Designing a minibinder against a DUF721 domain

The target is a DUF721 domain-containing protein from the Patescibacteria group, and the sequence used here may represent just one domain of it.

Target: MSLEPIRRFLPRAIQTAGIAEQVTAARVLFEAKQSLVRLWGEEKAAYVEMVSFAEGTLKIASRAGAALQELKMQTVRFQNDVNRVLGGKVVKKILLVNK

Starting binder, 91 residues: SVFIKEDKEKLKDLVEELQDAVKKKDKKRALKVIKEMKKTVIEDENEDADDIDKKIKKEMIEILDFLFKMVAAGGEGVDFAISLFVKLLNQ

Structure prediction before any mutation:
Amino acid sequence: MSLEPIRRFLPRAIQTAGIAEQVTAARVLFEAKQSLVRLWGEEKAAYVEMVSFAEGTLKIASRAGAALQELKMQTVRFQNDVNRVLGGKVVKKILLVNK
Amino acid sequence: SVFIKEDKEKLKDLVEELQDAVKKKDKKRALKVIKEMKKTVIEDENEDADDIDKKIKKEMIEILDFLFKMVAAGGEGVDFAISLFVKLLNQ
């Protein structure tokens, strides 16, 4: 008779919750890019990258400081459009990073 | 298990077909495959599914809905979203 040690596997509930969090992050990054395309058009939106989403914070990066400064001036409009599409206040904070 | 064996095997085959369509930039075929995957997930009748299995099925449907939007828009991140679906399929 053999026992299968349960300690070898993360509980399915924990693994599923982790994957669901990754699904949420992927969805937020996609919708944020589409929202920026609506605001700026494709050419200008391509200057920035939607980097990560965790704990309500959307991290956005660009090598173009002018693009980040313009986004900073329009943060409220952008965040409201993203959250409108997501159906609630999902994005709570935007972090802009120069790369 | 989340799915009956027949449907799990069908989903594995559909994942391979989707990956091929994405690699070849065949948007129309990719969208058709995503629809067939969603139909397969929704119509699966696994009476042995527990609460975790049912939650996994819901997450897989959510991924497929947003995969459809990503493929239709021609956006980045399709491969990552497929990998999340595969991770859930192997649960």
């Amino acid at each position: 008779m053999s026992l299968e040690p349960i300690r070898r596997f993360l509980p399915r509930a924990i693994q599923t919750a982790g994957i669901a969090e990754q699904v949420t992050a992927a969805r937020v990054l996609f919708e944020a890019k589409q929202s920026l395309v609506r605001l700026w058009g494709e050419e200008k939106a391509a200057y920035v990258e939607m980097v990560s989403f965790a704990e309500g914070t959307l991290k956005i990066a660009s090598r173009a400081g002018a693009a980040l400064q313009e986004l900073k001036m329009q943060t409220v409009r952008f965040q409201n459009d993203v959250n409108r599409v997501l159906g609630g206040k999902v994005v709570k904070k935007i972090l802009l990073v120069n790369k | 298990s989340v799915f009956i064996k027949e449907d799990k095997e069908k989903l594995k085959d559909l994942v391979e077909e989707l990956q091929d369509a994405v690699k070849k930039k065949d948007k129309k075929r990719a969208l058709k495959v995503i629809k067939e995957m969603k139909k397969t997930v929704i119509e699966d009748e696994n009476e042995d599914a527990d609460d975790i299995d049912k939650k996994i099925k819901k997450e897989m449907i959510e991924i497929l809905d947003f995969l459809f939007k990503m493929v239709a828009a021609g956006g980045e991140g399709v491969d990552f979203a497929i990998s999340l679906f595969v991770k859930l399929l192997n649960q």

The site is a helical stretch of the target running from R12 to Q34. Hydrophobic I19, V23 and F30 lie along it, together with small alanines, polar T16 and charged R12, R27 and E31. The binder faces it mainly with helices 3 and 4. All structures and binding effects here are computed predictions, with nothing measured. Each round alters the running best, which at first is the starting binder.

Round 1. Q: Is the L84V variant, altered in binder helix 4, predicted to bind more tightly or more loosely than the running best? A: Far more loosely, and it is set aside. L84 rests against the target's I19, Q22 and V23, whereas with valine the model cannot place the binder reliably. Valine is shorter and branches close to the backbone, so it probably cannot fill this hydrophobic patch.

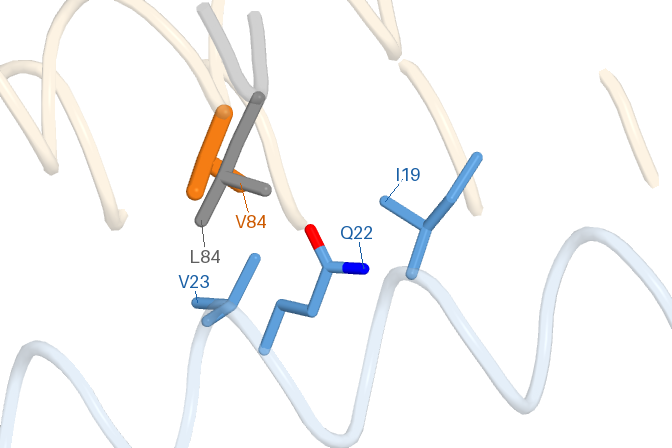
Binder substitution L84V beside target I19, Q22 and V23, with the old side chain gray, the new one orange and target residues blue. These views use one predicted model apiece and draw its polar contacts as dashes; the discussion ignores those that don't recur across predictions.

Round 2. Q: Does K55R, in helix 3, undermine what the running best does well? A: No, it keeps pace in the prediction, and the running best stands. Lysine only grazes the target's T16, and arginine grazes T16 and A20. Exchanging one long, positive side chain for another at the rim of the interface seems to matter little.

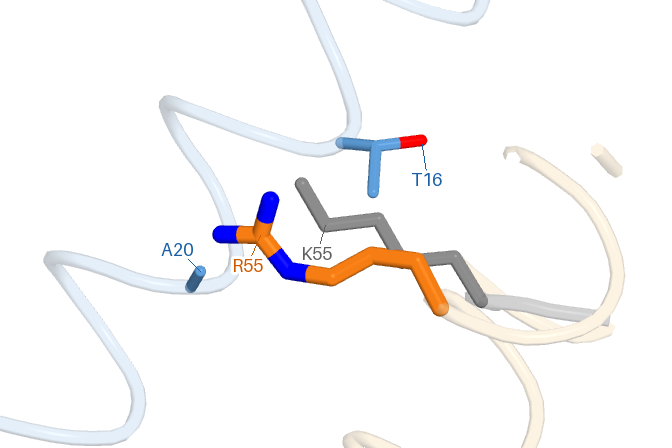
Binder substitution K55R with target T16 and A20.

Round 3. Q: How do I52W, D53E and A73R, all in helix 3, affect the computed favourability of binding? A: It falls steeply, and none is kept. Beforehand, I52 lies against the target's R12 and A13, D53 forms a salt bridge with R12, and A73 touches F30. Afterwards no dependable arrangement emerges. All three replacements are larger, so crowding is plausible, but the blame cannot be assigned to any one.

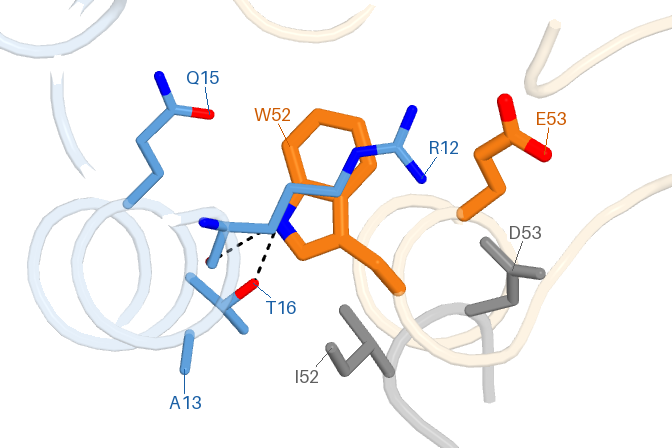
Binder substitutions I52W and D53E with target R12, A13, Q15 and T16.

Round 4. Q: Does K69Q, in helix 3, gain or lose predicted affinity? A: It loses a great deal and is dropped. K69 lays its chain against the target's F30 and pairs its charge with E31. With neutral glutamine, the model finds no convincing way to dock the binder. That leaves no new contacts to inspect, and one substitution cannot establish that the positive charge is required.

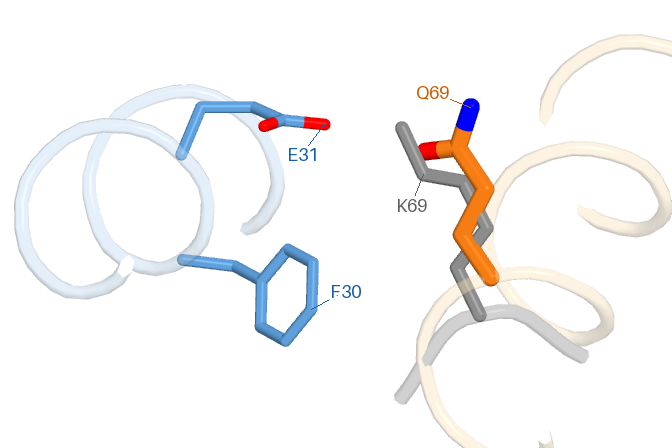
Binder substitution K69Q with target F30 and E31.

Round 5. Q: In the model, does D53I, in helix 3, tighten or loosen the complex? A: It loosens it, so aspartate stays. The salt bridge from D53 to the target's R12 gives way to a glancing touch. Isoleucine offers neither charge nor hydrogen bonding to the arginine's tip, which likely explains the loss.

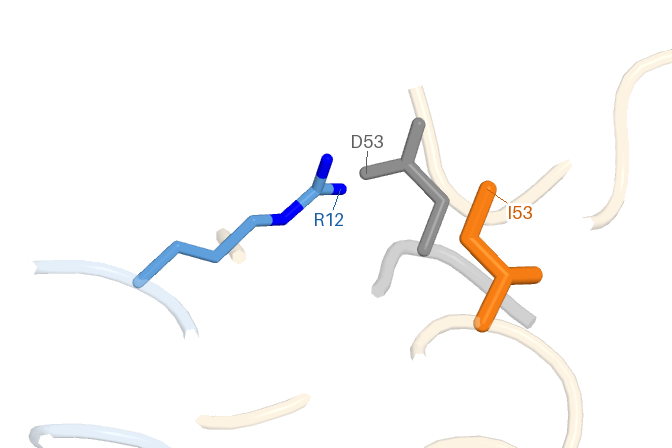
Binder substitution D53I with target R12.

Round 6. Q: What happens to predicted binding if we go with M70W, in helix 3? A: It gets weaker, and methionine is retained. Both side chains sit against the target's F30, so the contacts alone do not explain the result. Perhaps flexible methionine fits around that ring more easily than broad, rigid tryptophan.

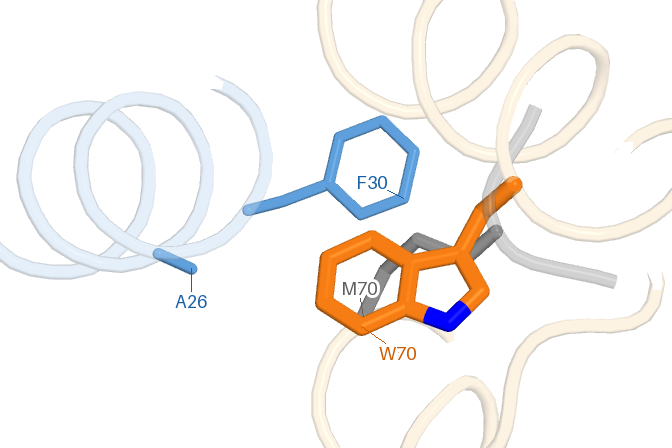
Binder substitution M70W with target A26 and F30.

Round 7. Q: Should we expect Q91L, at the binder's C-terminus, to bind more tightly or more loosely? A: More tightly, and it becomes the running best. Glutamine merely brushes the target's R12, Q15, T16 and I19, while leucine settles against Q15 and T16. Those polar residues also have nonpolar carbon surfaces, and covering them probably makes a loose chain end useful.

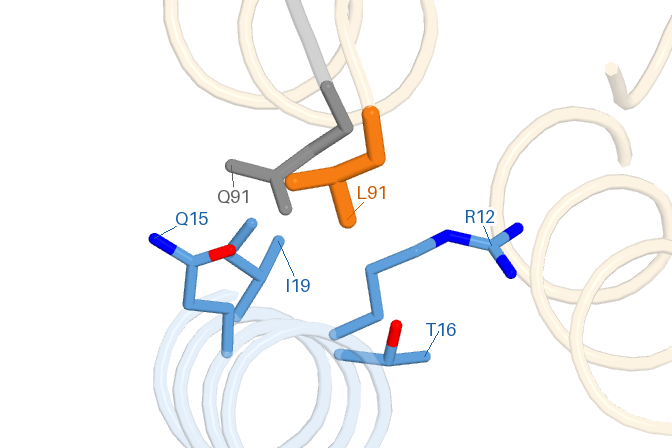
Binder substitution Q91L with target R12, Q15, T16 and I19.

Round 8. Q: Does D53E, on its own, undermine the running best? A: Yes, predicted binding suffers, and it is not adopted. Glutamate keeps the salt bridge to the target's R12 and also leans on that side chain. Farther along, binder F66 trades its contact with target F30 for one with V23. The extra carbon may nudge the helix out of position, even though the charge is preserved.

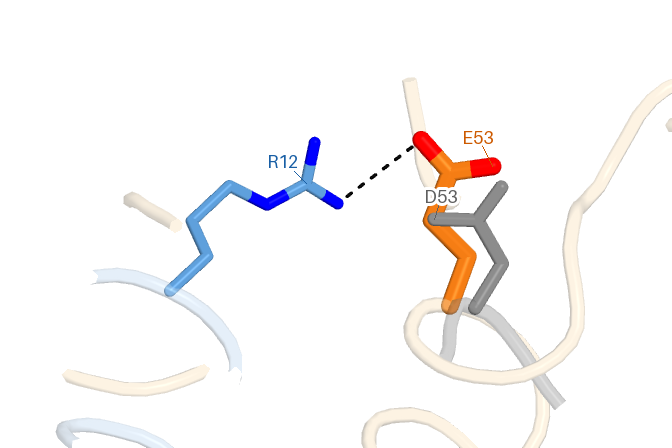
Binder substitution D53E with target R12.

Round 9. Q: How does I56F, in helix 3, affect the computed favourability of binding? A: It drops sharply, so isoleucine remains. Phenylalanine still meets the target's T16, as isoleucine does, but binder L84 loses target I19 and binder L91 picks up target R7. A ring that fits poorly here may disturb how neighbouring helix 4 sits.

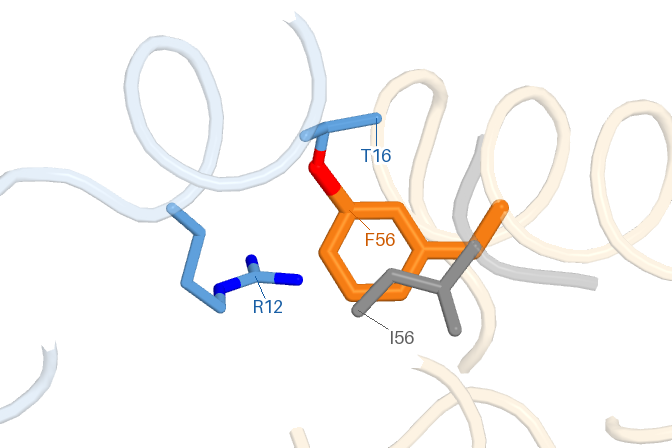
Binder substitution I56F with target R12 and T16.

Round 10. Q: Do E59R in helix 3, L88Q in helix 4 and L91P at the chain end together gain or lose predicted affinity? A: They lose heavily and are discarded. R59 adds target V23 to the A20 contact that glutamate makes, and Q88 stays on I19, though it is more polar than leucine. P91 gives up leucine's hold on Q15 and T16. Binder L84 also leaves I19, and F66 shifts from F30 to V23. Poorer hydrophobic coverage is a reasonable suspect, but no substitution is isolated.

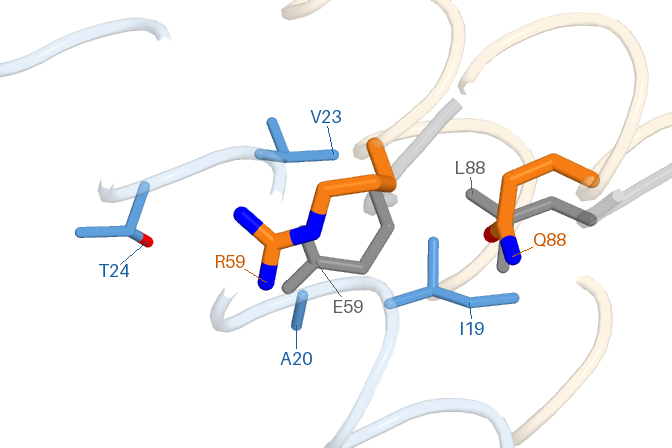
Binder substitutions E59R and L88Q with target I19, A20, V23 and T24.

Round 11. Q: Does D53N tighten or loosen the modelled complex? A: Neither to any real extent, and the running best keeps aspartate. A hydrogen bond to the target's R12 replaces the salt bridge, and binder D50 loses its own bridge to R12. Set beside isoleucine and glutamate, asparagine suggests that a short, polar side chain matters more here than charge.

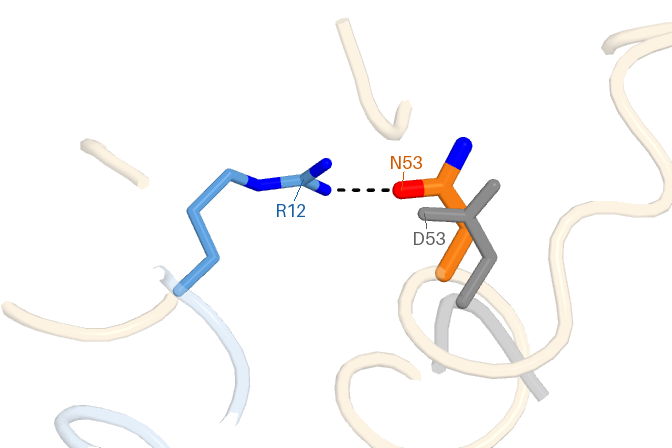
Binder substitution D53N with target R12.

Round 12. Q: What happens to predicted binding with K55R, E59I and E62D together in helix 3? A: It improves, and all three enter the running best. R55 rests on the target's T16, as lysine does by this stage. Where E59 lies against A20, I59 lightly touches T16, A20 and V23. E62, which meets V23 and R27 in the starting design, now has no lasting target contact, and neither does D62. Removing a charge beside nonpolar surface may help, but the contacts show no clear cause. K55R alone was neutral earlier, and the other two are not separated.

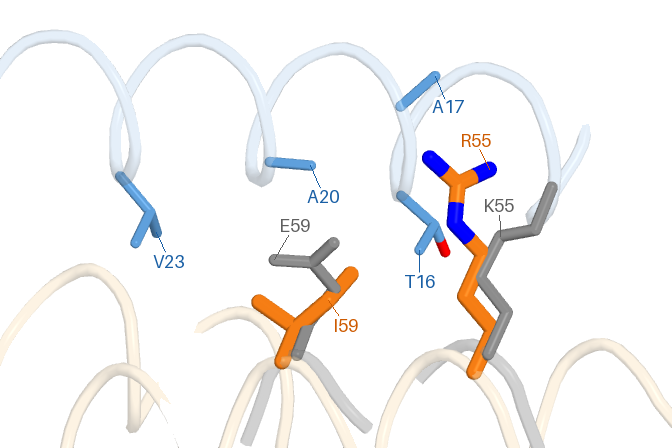
Binder substitutions E59I and K55R with target T16, A17, A20 and V23.

Round 13. Q: Is the I52L variant, altered in helix 3, predicted to bind more tightly or more loosely? A: About equally well, so the running best is unchanged. Leucine keeps isoleucine's contacts with the target's R12 and A13 and adds T16. Meanwhile binder R55 leaves T16, and D50 loses its salt bridge to R12. The gains and losses may simply cancel.

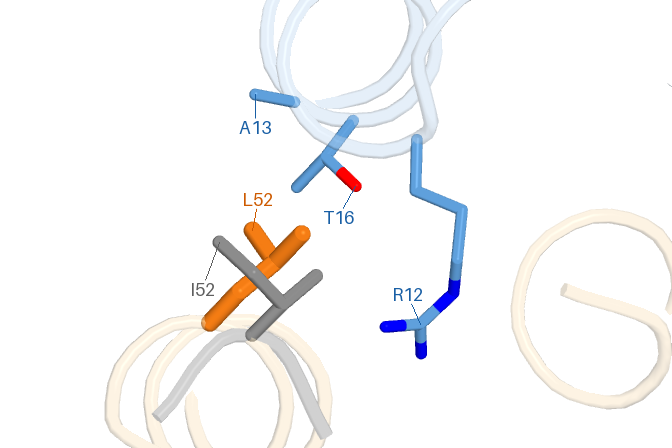
Binder substitution I52L with target R12, A13 and T16.

Round 14. Q: Do D53E and A73W in helix 3, with L84T in helix 4, undermine the running best? A: Yes, severely in the prediction, and none goes forward. The binder docks differently: position 53 moves from the target's R12 to the edge of F30, and position 73 from F30 to S2. Of leucine's partners I19, Q22 and V23, T84 retains only V23. D53E and a shortened residue 84 have each fared poorly alone, so we cannot single out the tryptophan.

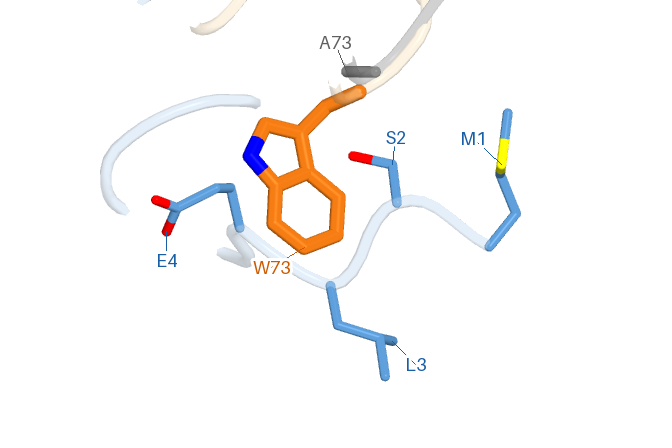
Binder substitution A73W with target M1, S2, L3 and E4, the old binder laid onto the new pose.

Round 15. Q: How does I56L affect the computed favourability of binding? A: It goes down, and isoleucine is kept. Leucine still contacts the target's T16, but binder L84 loses I19, and the backbone hydrogen bond from binder L91 to target R12 disappears. Phenylalanine here also cost L84 that contact. Since leucine and isoleucine are the same size, branching shape appears to matter.

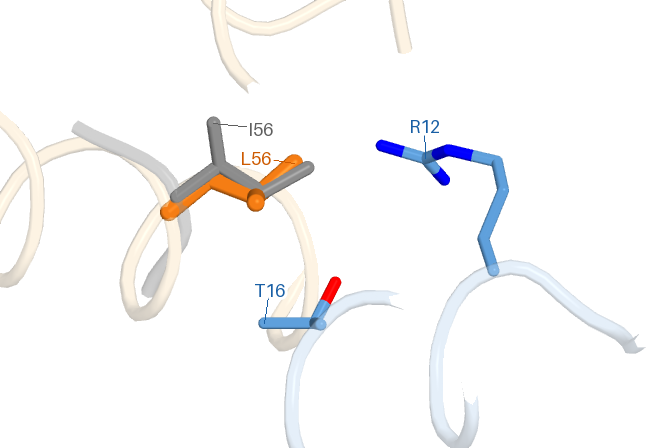
Binder substitution I56L with target R12 and T16.

Round 16. Q: Does F66L, in helix 3, gain or lose predicted affinity? A: It gains, and this variant takes over as the running best. Both residues lie against the target's A26, R27 and F30, so no new partner accounts for the change. The smaller leucine may fit among them more comfortably while keeping the surface hydrophobic.

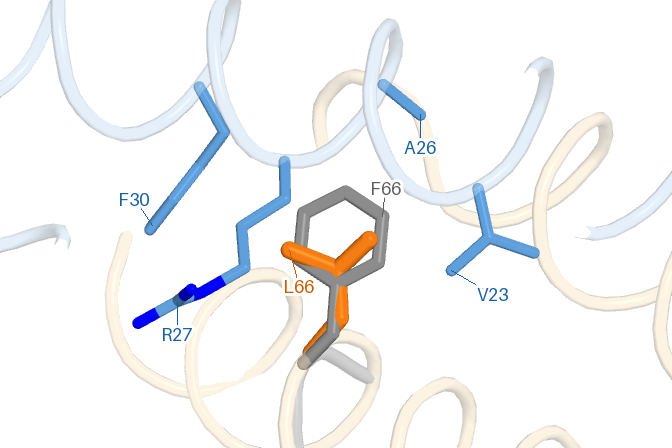
Binder substitution F66L with target V23, A26, R27 and F30.

Round 17. Q: With L66 now in place, does I52L tighten or loosen the modelled complex? A: Neither; it is essentially unchanged, and I52 stays. Leucine again adds the target's T16 to R12 and A13, and binder D50 again loses its salt bridge to R12. An extra contact need not bring a net benefit.

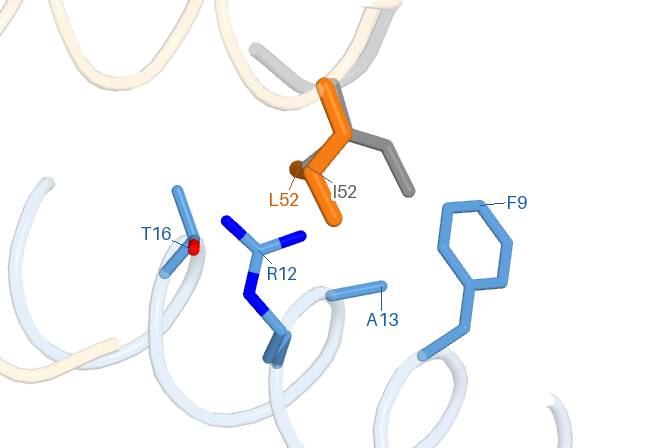
Binder substitution I52L with target F9, R12, A13 and T16.

Round 18. Q: What happens to predicted binding if we reverse a charge with K69E? A: Very little, and lysine is retained. Glutamate stays on the target's F30. It loses the salt bridge to E31 and sits near that like charge, but forms a new bridge to R27, which may compensate. Lysine is therefore not indispensable. Glutamine's poor showing might reflect having no charge to pair with either neighbour, though it was tested in an earlier design.

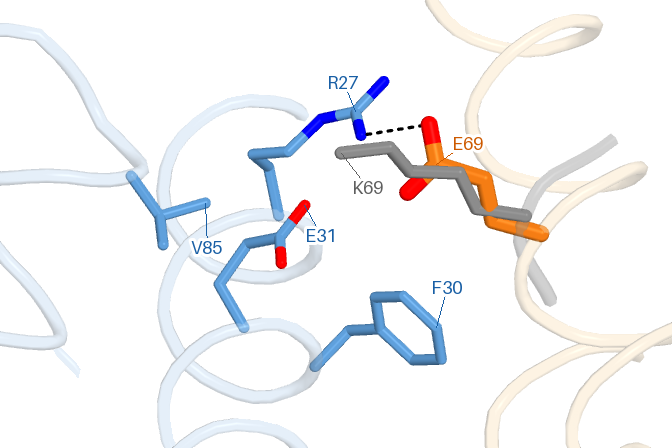
Binder substitution K69E with target R27, F30, E31 and V85.

Round 19. Q: Should we expect the I52E variant to bind more tightly or more loosely? A: About the same, and it is not taken up. Glutamate gives up isoleucine's contact with the target's R12, keeps A13, and both touches and hydrogen-bonds to T16. Binder D50 loses its bridge to R12. This position near the end of the site seems able to trade hydrophobic contact for a polar one.

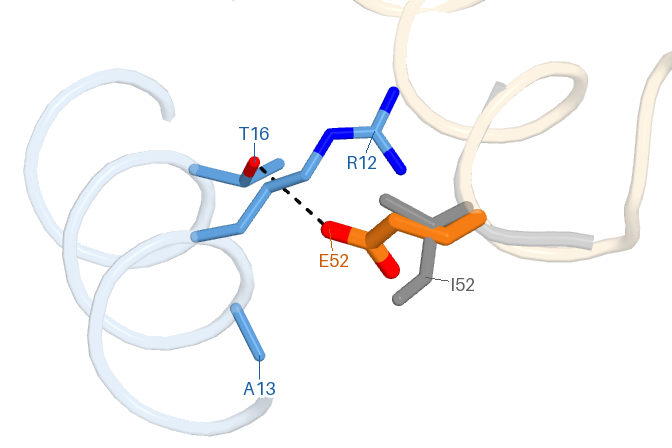
Binder substitution I52E with target R12, A13 and T16.

The best design overall comes from round 16 and carries K55R, E59I, E62D, F66L and Q91L. It is predicted to bind far better than the starting binder, and its interface is modelled with confidence.

Final binder: SVFIKEDKEKLKDLVEELQDAVKKKDKKRALKVIKEMKKTVIEDENEDADDIDKRIKKIMIDILDLLFKMVAAGGEGVDFAISLFVKLLNL

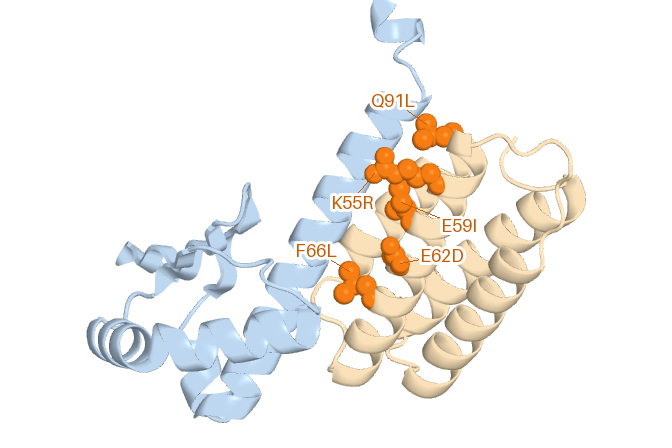
The whole final complex, with the target pale blue, the binder pale orange and the side chains that differ from the start as orange spheres.

What, then, does this target want? The predictions favour a well-fitted hydrophobic strip along its helix. In the middle, binder L84 covers target I19, Q22 and V23, supported by I63, F80 and L88, whose individual roles are untested. Binder I56 suits target T16, and leucine at 91 does better than glutamine beside Q15. Around target F30, the preference is for leucine at binder 66 and methionine at 70, with A73 alongside.

Polar partners complete the interface. Target R12 is best served by a short aspartate or asparagine at binder 53. Binder 69 accommodates either lysine paired with target E31 or glutamate paired with R27. Positions 52 and 55 allow some variation, while I59 and D62 are supported only in combination with R55.

The predictions argue against shortening L84, putting larger aromatics at 56 or 70, reshaping I56 to leucine, using isoleucine or glutamate at 53, and placing glutamine at 69. Across this site, they favour side chains that fit closely over those that simply add bulk.